The target is a DUF5318 domain-containing protein from Actinomycetes.

Target sequence: MWSQREVIDYALQRRSTLEALRRPGRQLARMEACDADPMLVRAAKHHGEQTKIKCPVCAKTDLVNLHYVFGEQLGQYSGRIKQTPELDKMAHEFGEFKVVVVEVCLECHWNHMILSYLLGDGVKRKPPRRQQTVEDIYG

Starting nanobody (VHH), numbered sequentially along the chain: QVQLQESGGGLVQAGGSLRLSCAASGSFSSNDILGWYRQAPGKQREFVAISDPGWIQYAGSVKGRFTISRDNAKNTVYLQMNSLEPEDTAVYYCNVFRHHAPYWGQGTQVTVSA

Predicted complex (target, then binder):
């Protein structure tokens, strides 16, 4: 199991965007926030992971998440979308790579980055700190 | 909404250099993720380079020859391409993951002749 490193949480940017939509008379701001590209919508439909989180704009359906991966050691997979179980497997098989998570509403086309982080197989992990070595105790 | 405009493509002989530019509407933020991809005829779109602050990665086939950079004052991302090979021939697309993800440009053609 590999922990996420160098995490960037986009919650503040997400909240700021949503607060701008709540200002009186800002109907055009909703159209601008719910502007998922047709390719992004298709990706979410075919490769998205369903969540239980209602869309924060339309509240008509639950959001889906997309997980984009990037990294030199990924070869042809860099820039592609992966499912969460695949990420766990890739973390054991490849060196360090970046994951970018995007939420998408298939109804109103709201979309936002929610998280990015580094994941890896731990090949270059530092040893844990120890009071004594196993050799010291067991000979 | 973000509009992206690529430029700098063209025809160049093998061994030559080109600099691609991608101008974005609005200001880049420090957390924006910027990238370049390419698509050769009959092939899938492939990763070329990605940049966010402190983390830059290249496809193995271009590492050492291509450099991604950004100019936040001009809201522009660049791809410097050196030692070009015929296998680099493709339409090059810039992309931006801003707090809305992702936006793509229209693409610029790069053709490298032997």
């Amino acid at each position: 199991m590999w922990s996420q490193r160098e995490v960037i949480d986009y919650a503040l940017q997400r909240r700021s965007t949503l607060e701008a939509l709540r200002r009186p008379g800002r109907q055009l701001a909703r159209m601008e926030a719910c502007d998922a590209d047709p390719m992004l919508v298709r990706a979410a439909k075919h490769h998205g992971e369903q969540t239980k989180i209602k869309c924060p704009v339309c509240a008509k359906t639950d959001l889906v998440n997309l997980h984009y991966v990037f990294g030199e050691q990924l070869g042809q997979y860099s820039g592609r979308i992966k499912q969460t179980p695949e990420l766990d497997k890739m973390a054991h098989e490849f060196g360090e790579f970046k994951v970018v998570v995007v939420e998408v509403c298939l109804e109103c086309h709201w979309n936002h980055m929610i998280l990015s982080y580094l994941l890896g197989d731990g090949v270059k992990r530092k040893p844990p700190r120890r009071q004594q070595t196993v050799e010291d105790i067991y000979g | 909404q973000v509009q992206l405009q690529e430029s700098g493509g063209g025809l160049v002989q093998a061994g030559g250099s080109l600099r691609l530019s991608c101008a974005a509407s609005g200001s880049f933020s420090s957390n924006d993720i910027l990238g370049w991809y390419r698509q050769a005829p009959g092939k899938q779109r492939e990763f070329v380079a990605i940049s966010d602050p402190g983390w830059i990665q290249y496809a193995g086939s271009v590492k050492g020859r291509f450099t991604i950079s950004r100019d936040n004052a001009k809201n522009t991302v660049y791809l410097q391409m050196n030692s070009l090979e015929p296998e680099d021939t493709a339409v090059y697309y810039c992309n931006v993951f801003r707090h809305h993800a992702p936006y793509w440009g229209q693409g610029t053609q790069v053709t490298v002749s032997a």

All structures and outcomes here are predicted rather than measured, and real binding may differ.

The first candidate makes the swaps F97Y/H100R in CDR3 of the starting nanobody, which serves as the template, and computed binding goes down. In the template, binder Phe97 sits against a hydrophobic patch formed by target Tyr68, Phe70, Val100, Val102 and Met113, while binder His100 rests on target Ala33. The candidate cannot be placed reliably on the target, so its contacts are unknown. Burying a tyrosine hydroxyl in that patch could be costly, though the arginine may also contribute.

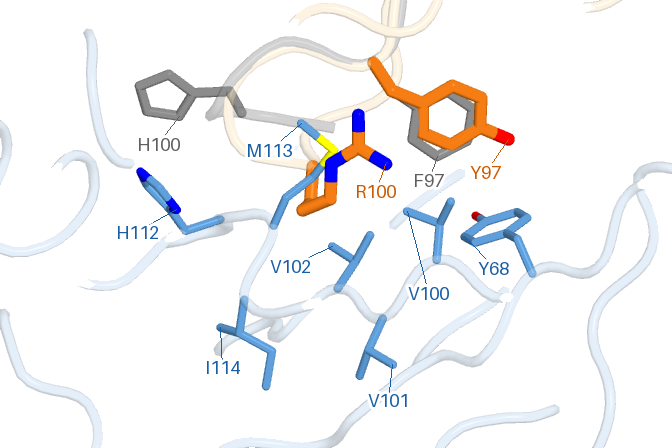
F97Y/H100R laid onto the template's pose near target Tyr68, Val100 and Met113, with old side chains gray, new ones orange and target residues blue. These views use one predicted model apiece and draw its polar contacts as dashes; some don't hold up in repeat predictions, and the text doesn't count them.

With W55E/Y103R, computed binding falls. Binder Trp55, in CDR2, lies against target Phe97, Lys98 and Leu118, and binder Tyr103, in CDR3, hydrogen-bonds to target Asp35. Both new charges look complementary to nearby target residues, yet no dependable complex emerges. Losing the broad tryptophan ring may outweigh any electrostatic gain. Neither swap is kept.

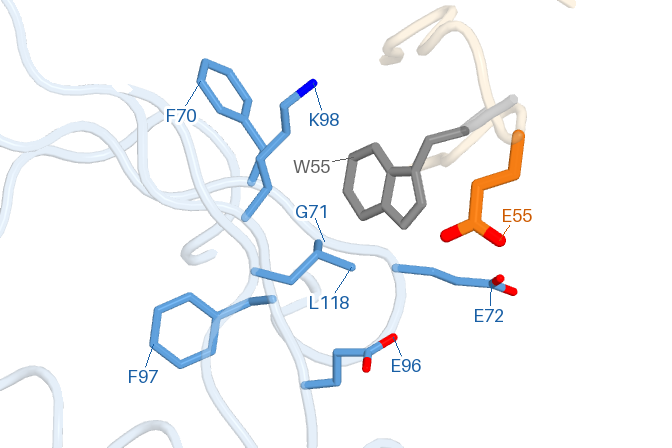
W55E beside target Phe70, Phe97, Lys98 and Leu118.

W55E/P102W also lowers computed binding. The aromatic contact at binder position 55 is again removed, and CDR3 Pro102, which touches target Leu40, becomes much bulkier. The binding mode is uncertain. Glu55 is common to two losses, which makes it a suspect, although it is not tested alone.

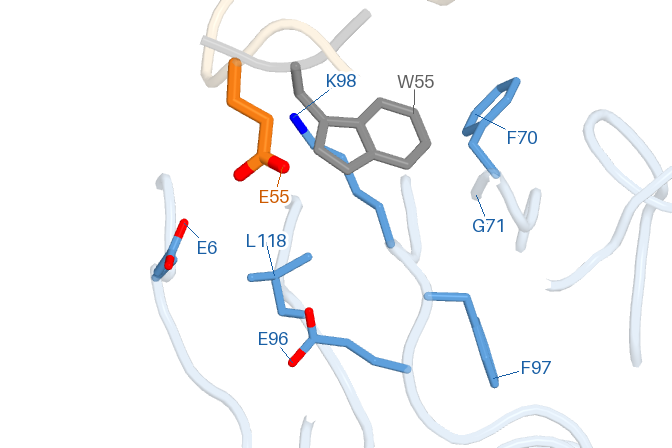
W55E with target Glu96, Phe97, Lys98 and Leu118 around it.

S29T/R98M raises computed binding and becomes the template. Binder position 29, in CDR1, has no consistent target contact as either serine or threonine. At CDR3 position 98, methionine only grazes target Met113, as arginine did. The contacts do not explain the gain or show which swap is responsible.

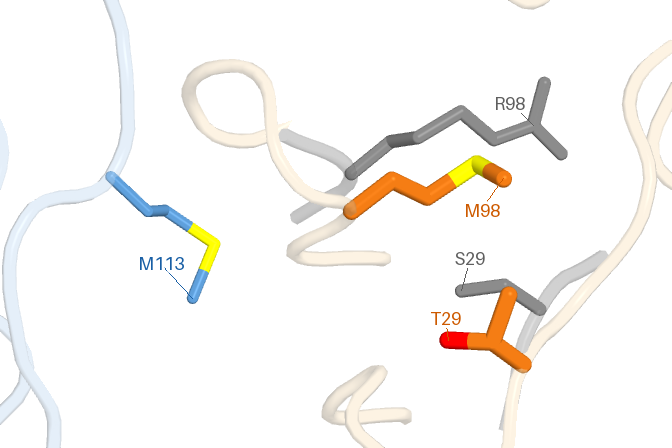
S29T/R98M, shown with target Met113.

For D52I/W55Y, computed binding drops sharply. Binder Asp52, in CDR2, forms a salt bridge with target Lys98, and in this template binder Trp55 hydrogen-bonds to target Glu96 alongside its earlier packing. The prediction settles on no clear arrangement for the candidate. Isoleucine cannot pair with the lysine's charge, and tyrosine offers a smaller ring, so either swap could weaken this side of the interface.

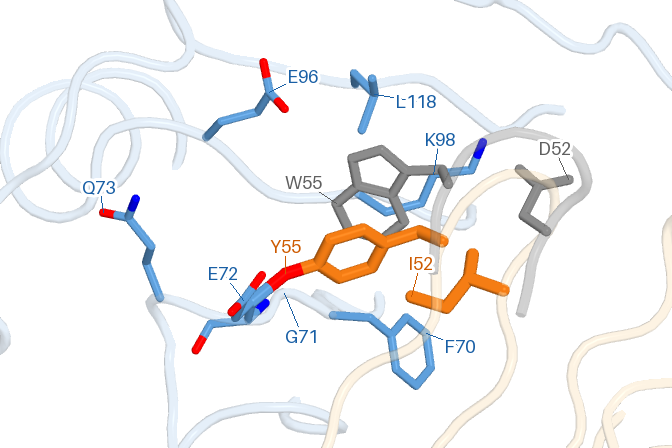
D52I/W55Y near target Glu96, Lys98 and Leu118.

D52I/Y103E sends computed binding far down as well, leaving no trustworthy pose. Binder Trp55 is intact this time, but the charge that pairs with target Lys98 is again missing. In addition, the binder tyrosine that hydrogen-bonds to target Asp35 becomes an acid, which would be expected to repel it. The template is unchanged.

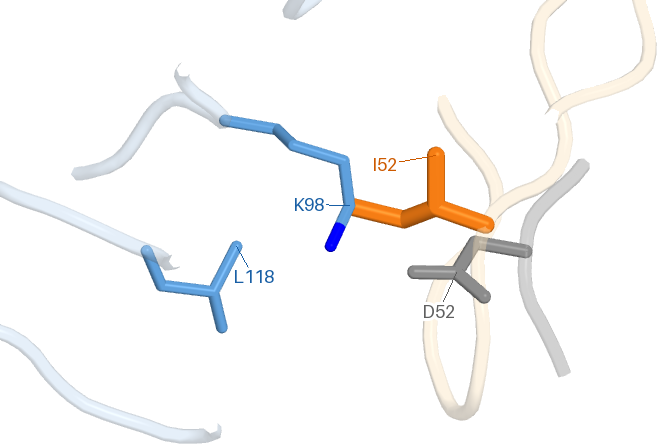
D52I overlaid on the template's pose, with target Lys98 and Leu118.

With P102I/Y103R, computed binding goes up. Binder Pro102 only brushes target Leu40, Tyr68 and Val102 in the template, whereas Ile102 packs against Leu40 and Val102, plausibly filling this hydrophobic surface better. Binder Arg103 hydrogen-bonds to the backbone of target Asp35 and brings a positive charge to an acidic loop.

Other contacts shift too. Binder Arg45 meets target Met39, binder His99 reaches target Tyr10, and the backbone of binder Trp104 hydrogen-bonds to target Asp37, while binder Ala101 leaves target Leu40 and Asn111. Arg103 is evidently acceptable here despite the earlier loss alongside W55E. Both swaps enter the template.

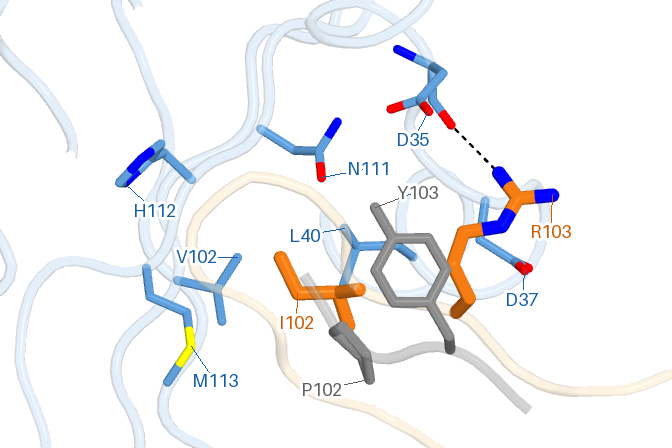
P102I/Y103R among target Asp35, Asp37, Leu40 and Val102.

Q57E/H99F brings computed binding steeply down. In CDR2, binder Glu57 still touches target Glu72 but loses the hydrogen bond that Gln57 made to its backbone. A donor has become a negative charge next to another acid. In CDR3, binder Phe99 keeps the histidine's backbone hydrogen bonds and its contacts with target Tyr10 and Gln13, but no longer packs against target His112. Binder Phe97 also loses target Met113. Either site could account for the decline.

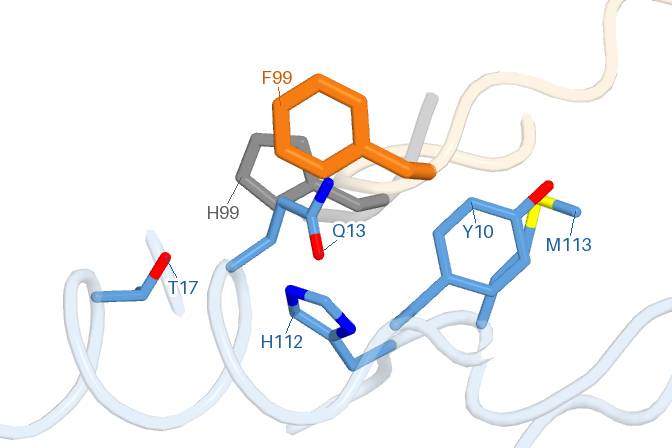
H99F next to target Tyr10, Gln13, His112 and Met113.

After D52N/R103Y, computed binding is far lower, and the complex is too uncertain to read. Asparagine is close to aspartate in shape but cannot form the salt bridge to target Lys98. Tyrosine at binder position 103 removes the arginine that bonds to the backbone of target Asp35. Two complementary charges disappear together, which may explain the size of the loss.

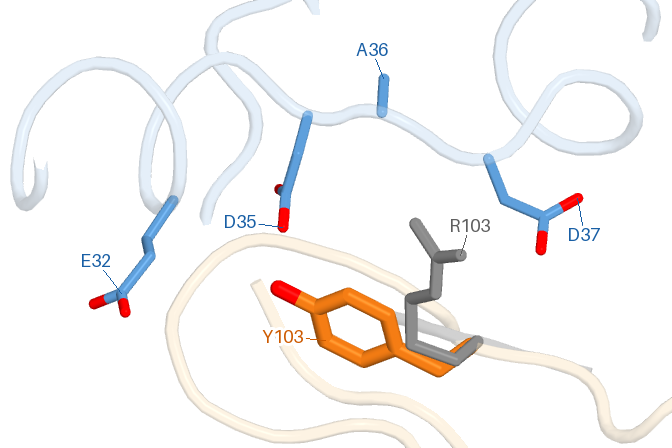
R103Y placed on the template's pose near target Glu32, Asp35 and Asp37.

I33G/M98E causes a large fall in computed binding. Binder Ile33, in CDR1, has only glancing contact with target Lys98 and Val100, as does binder Met98 with target Met113. Such light contacts hardly explain the result, and there is no reliable new pose. Glycine might loosen CDR1, or glutamate might be poorly accommodated at the interface edge.

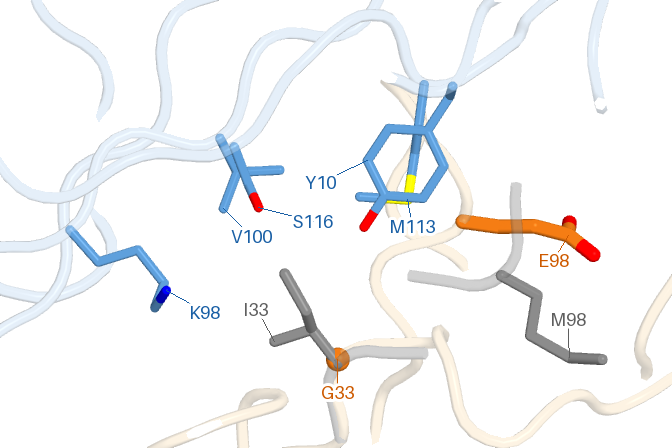
I33G/M98E superimposed on the template's pose, with target Lys98, Val100 and Met113.

With Y58I/F97Q, computed binding goes down heavily. Binder Tyr58, in CDR2, makes no lasting target contact, while binder Phe97 nestles against target Tyr68, Phe70 and Met113. The candidate has no well-defined placement. Putting polar glutamine on that hydrophobic patch is the likelier cause, though a structural role for Tyr58 cannot be excluded.

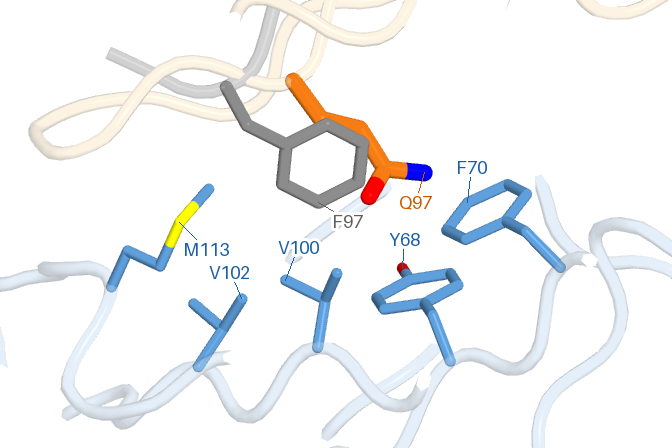
F97Q facing target Tyr68, Phe70, Val100, Val102 and Met113.

D52N/I102Q greatly reduces computed binding and yields no credible complex. The swaps remove both the charge that pairs with target Lys98 and the hydrophobic side chain lying on target Leu40 and Val102. Each replacement of binder Asp52, whether hydrophobic or polar, accompanies a large loss. This suggests that its charge matters, although a second swap is always present.

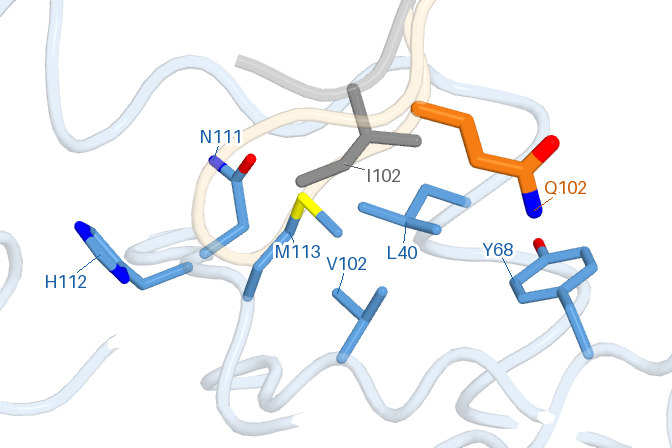
I102Q laid onto the template's pose near target Leu40, Tyr68 and Val102.

G54T/W55F moves computed binding up. Binder position 54, in CDR2, has no stable target contact before or after. In the current template, binder Trp55 lies on target Phe70, Gly71 and Lys98, while Phe55 keeps the first two and trades Lys98 for Glu72. The smaller ring may fit this stretch better, or threonine may steady the loop.

The gain comes even though binder Arg45 leaves target Met39, binder Gln57 loses its hydrogen bond to the target Glu72 backbone, and binder Asp52 stops packing against target Lys98 while keeping the salt bridge. Both swaps carry forward.

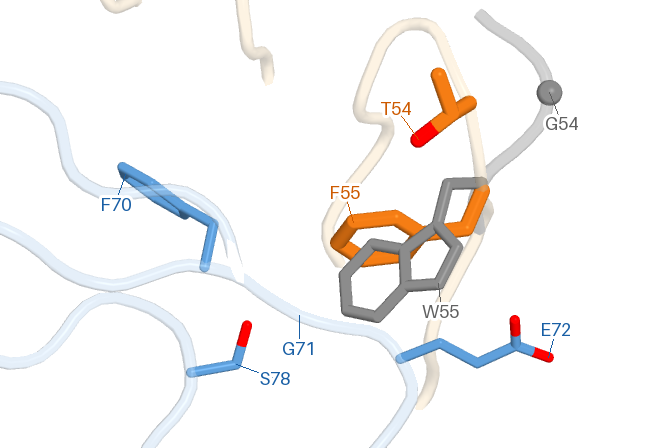
G54T/W55F near target Phe70, Gly71, Glu72 and Ser78, with the old binder laid onto the new pose.

For F55W/A101L, computed binding goes far down. The restored binder tryptophan contacts target Phe70 and Lys98 but gives up Gly71 and Glu72. Binder Leu101 skims target Asp35 and Asn111, where alanine had no regular contact. Binder Ile50 loses target Ser78, although binder His99 gains a backbone hydrogen bond to target His112. The result fits a preference for Phe55, but a bulky leucine beside polar residues may also be unfavorable.

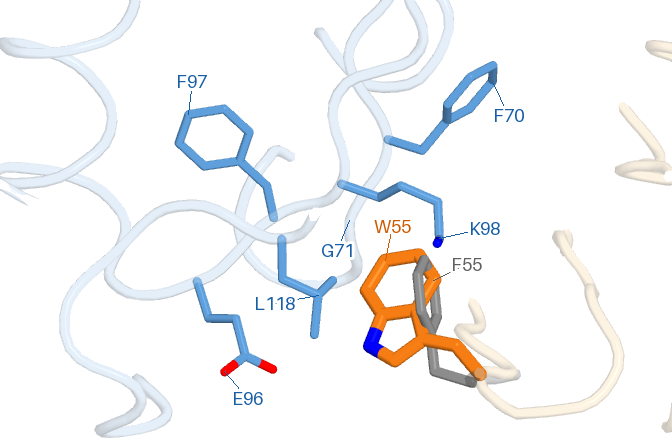
F55W beside target Phe70, Gly71 and Lys98, with the old binder overlaid on the new pose.

H100F/A101L cuts computed binding severely. In the template, binder His100 lightly touches target Asn111 and His112, and binder Ala101 has no steady partner. No convincing pose is found for the candidate. Larger hydrophobic groups may disturb this part of CDR3, and Leu101 appears in two large losses, but neither swap is isolated.

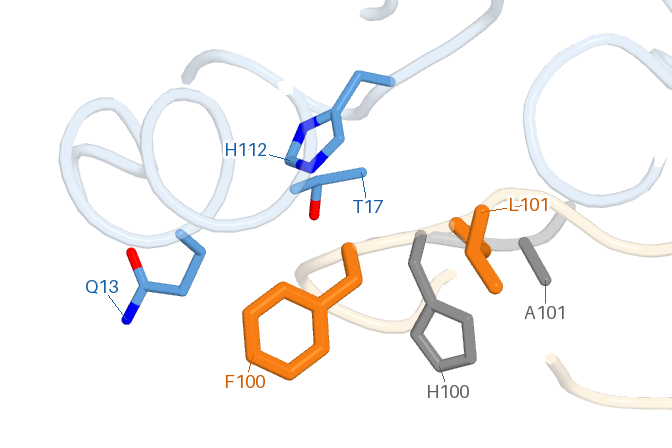
H100F/A101L near target Gln13, Thr17 and His112.

The best design overall carries S29T/G54T/W55F/R98M/P102I/Y103R. Its computed binding is far above that of the starting nanobody, and its interface is predicted with confidence.

Final sequence: QVQLQESGGGLVQAGGSLRLSCAASGSFTSNDILGWYRQAPGKQREFVAISDPTFIQYAGSVKGRFTISRDNAKNTVYLQMNSLEPEDTAVYYCNVFMHHAIRWGQGTQVTVSA

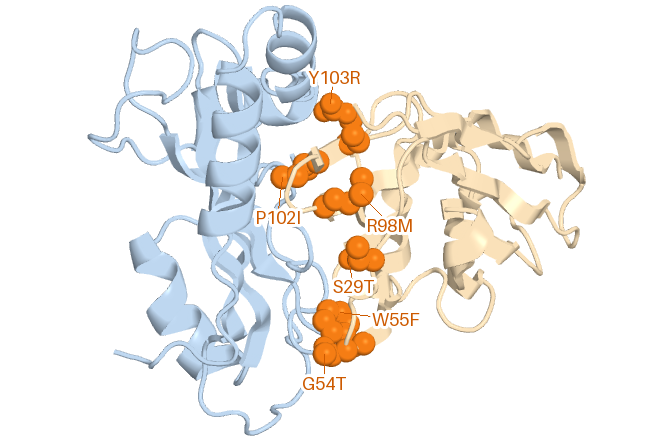
The whole final complex, with the target pale blue, the binder pale orange and side chains that differ from the start as orange spheres.

The predictions favor a binder that covers the target's hydrophobic face with well-fitted nonpolar side chains. Binder Phe97 sits on target Tyr68, Phe70 and Met113, and binder Ile102 on target Leu40 and Val102. Binder Ile33, Ile50 and Phe55 gather around target Phe70.

Around that core, they favor complementary charges and hydrogen bonds. An acid at binder position 52 pairs with target Lys98, and arginine at binder position 103 forms a salt bridge with target Asp35 in the final complex. Neutral binder Gln57 hydrogen-bonds to target Ser78 and the Gly75 backbone. Binder His99 lies against target Tyr10 and Gln13 and pairs backbone to backbone with target Met113, while binder Trp104 engages target Asp37 and Met39.

Because the swaps come in pairs, preferences at single positions remain inferences. With that limit, the predictions argue against neutralizing binder Asp52, making binder positions 97 or 102 more polar, introducing acids at 55, 57, 98 or 103, reducing 33 to glycine, or adding bulky hydrophobic side chains at 99 to 101.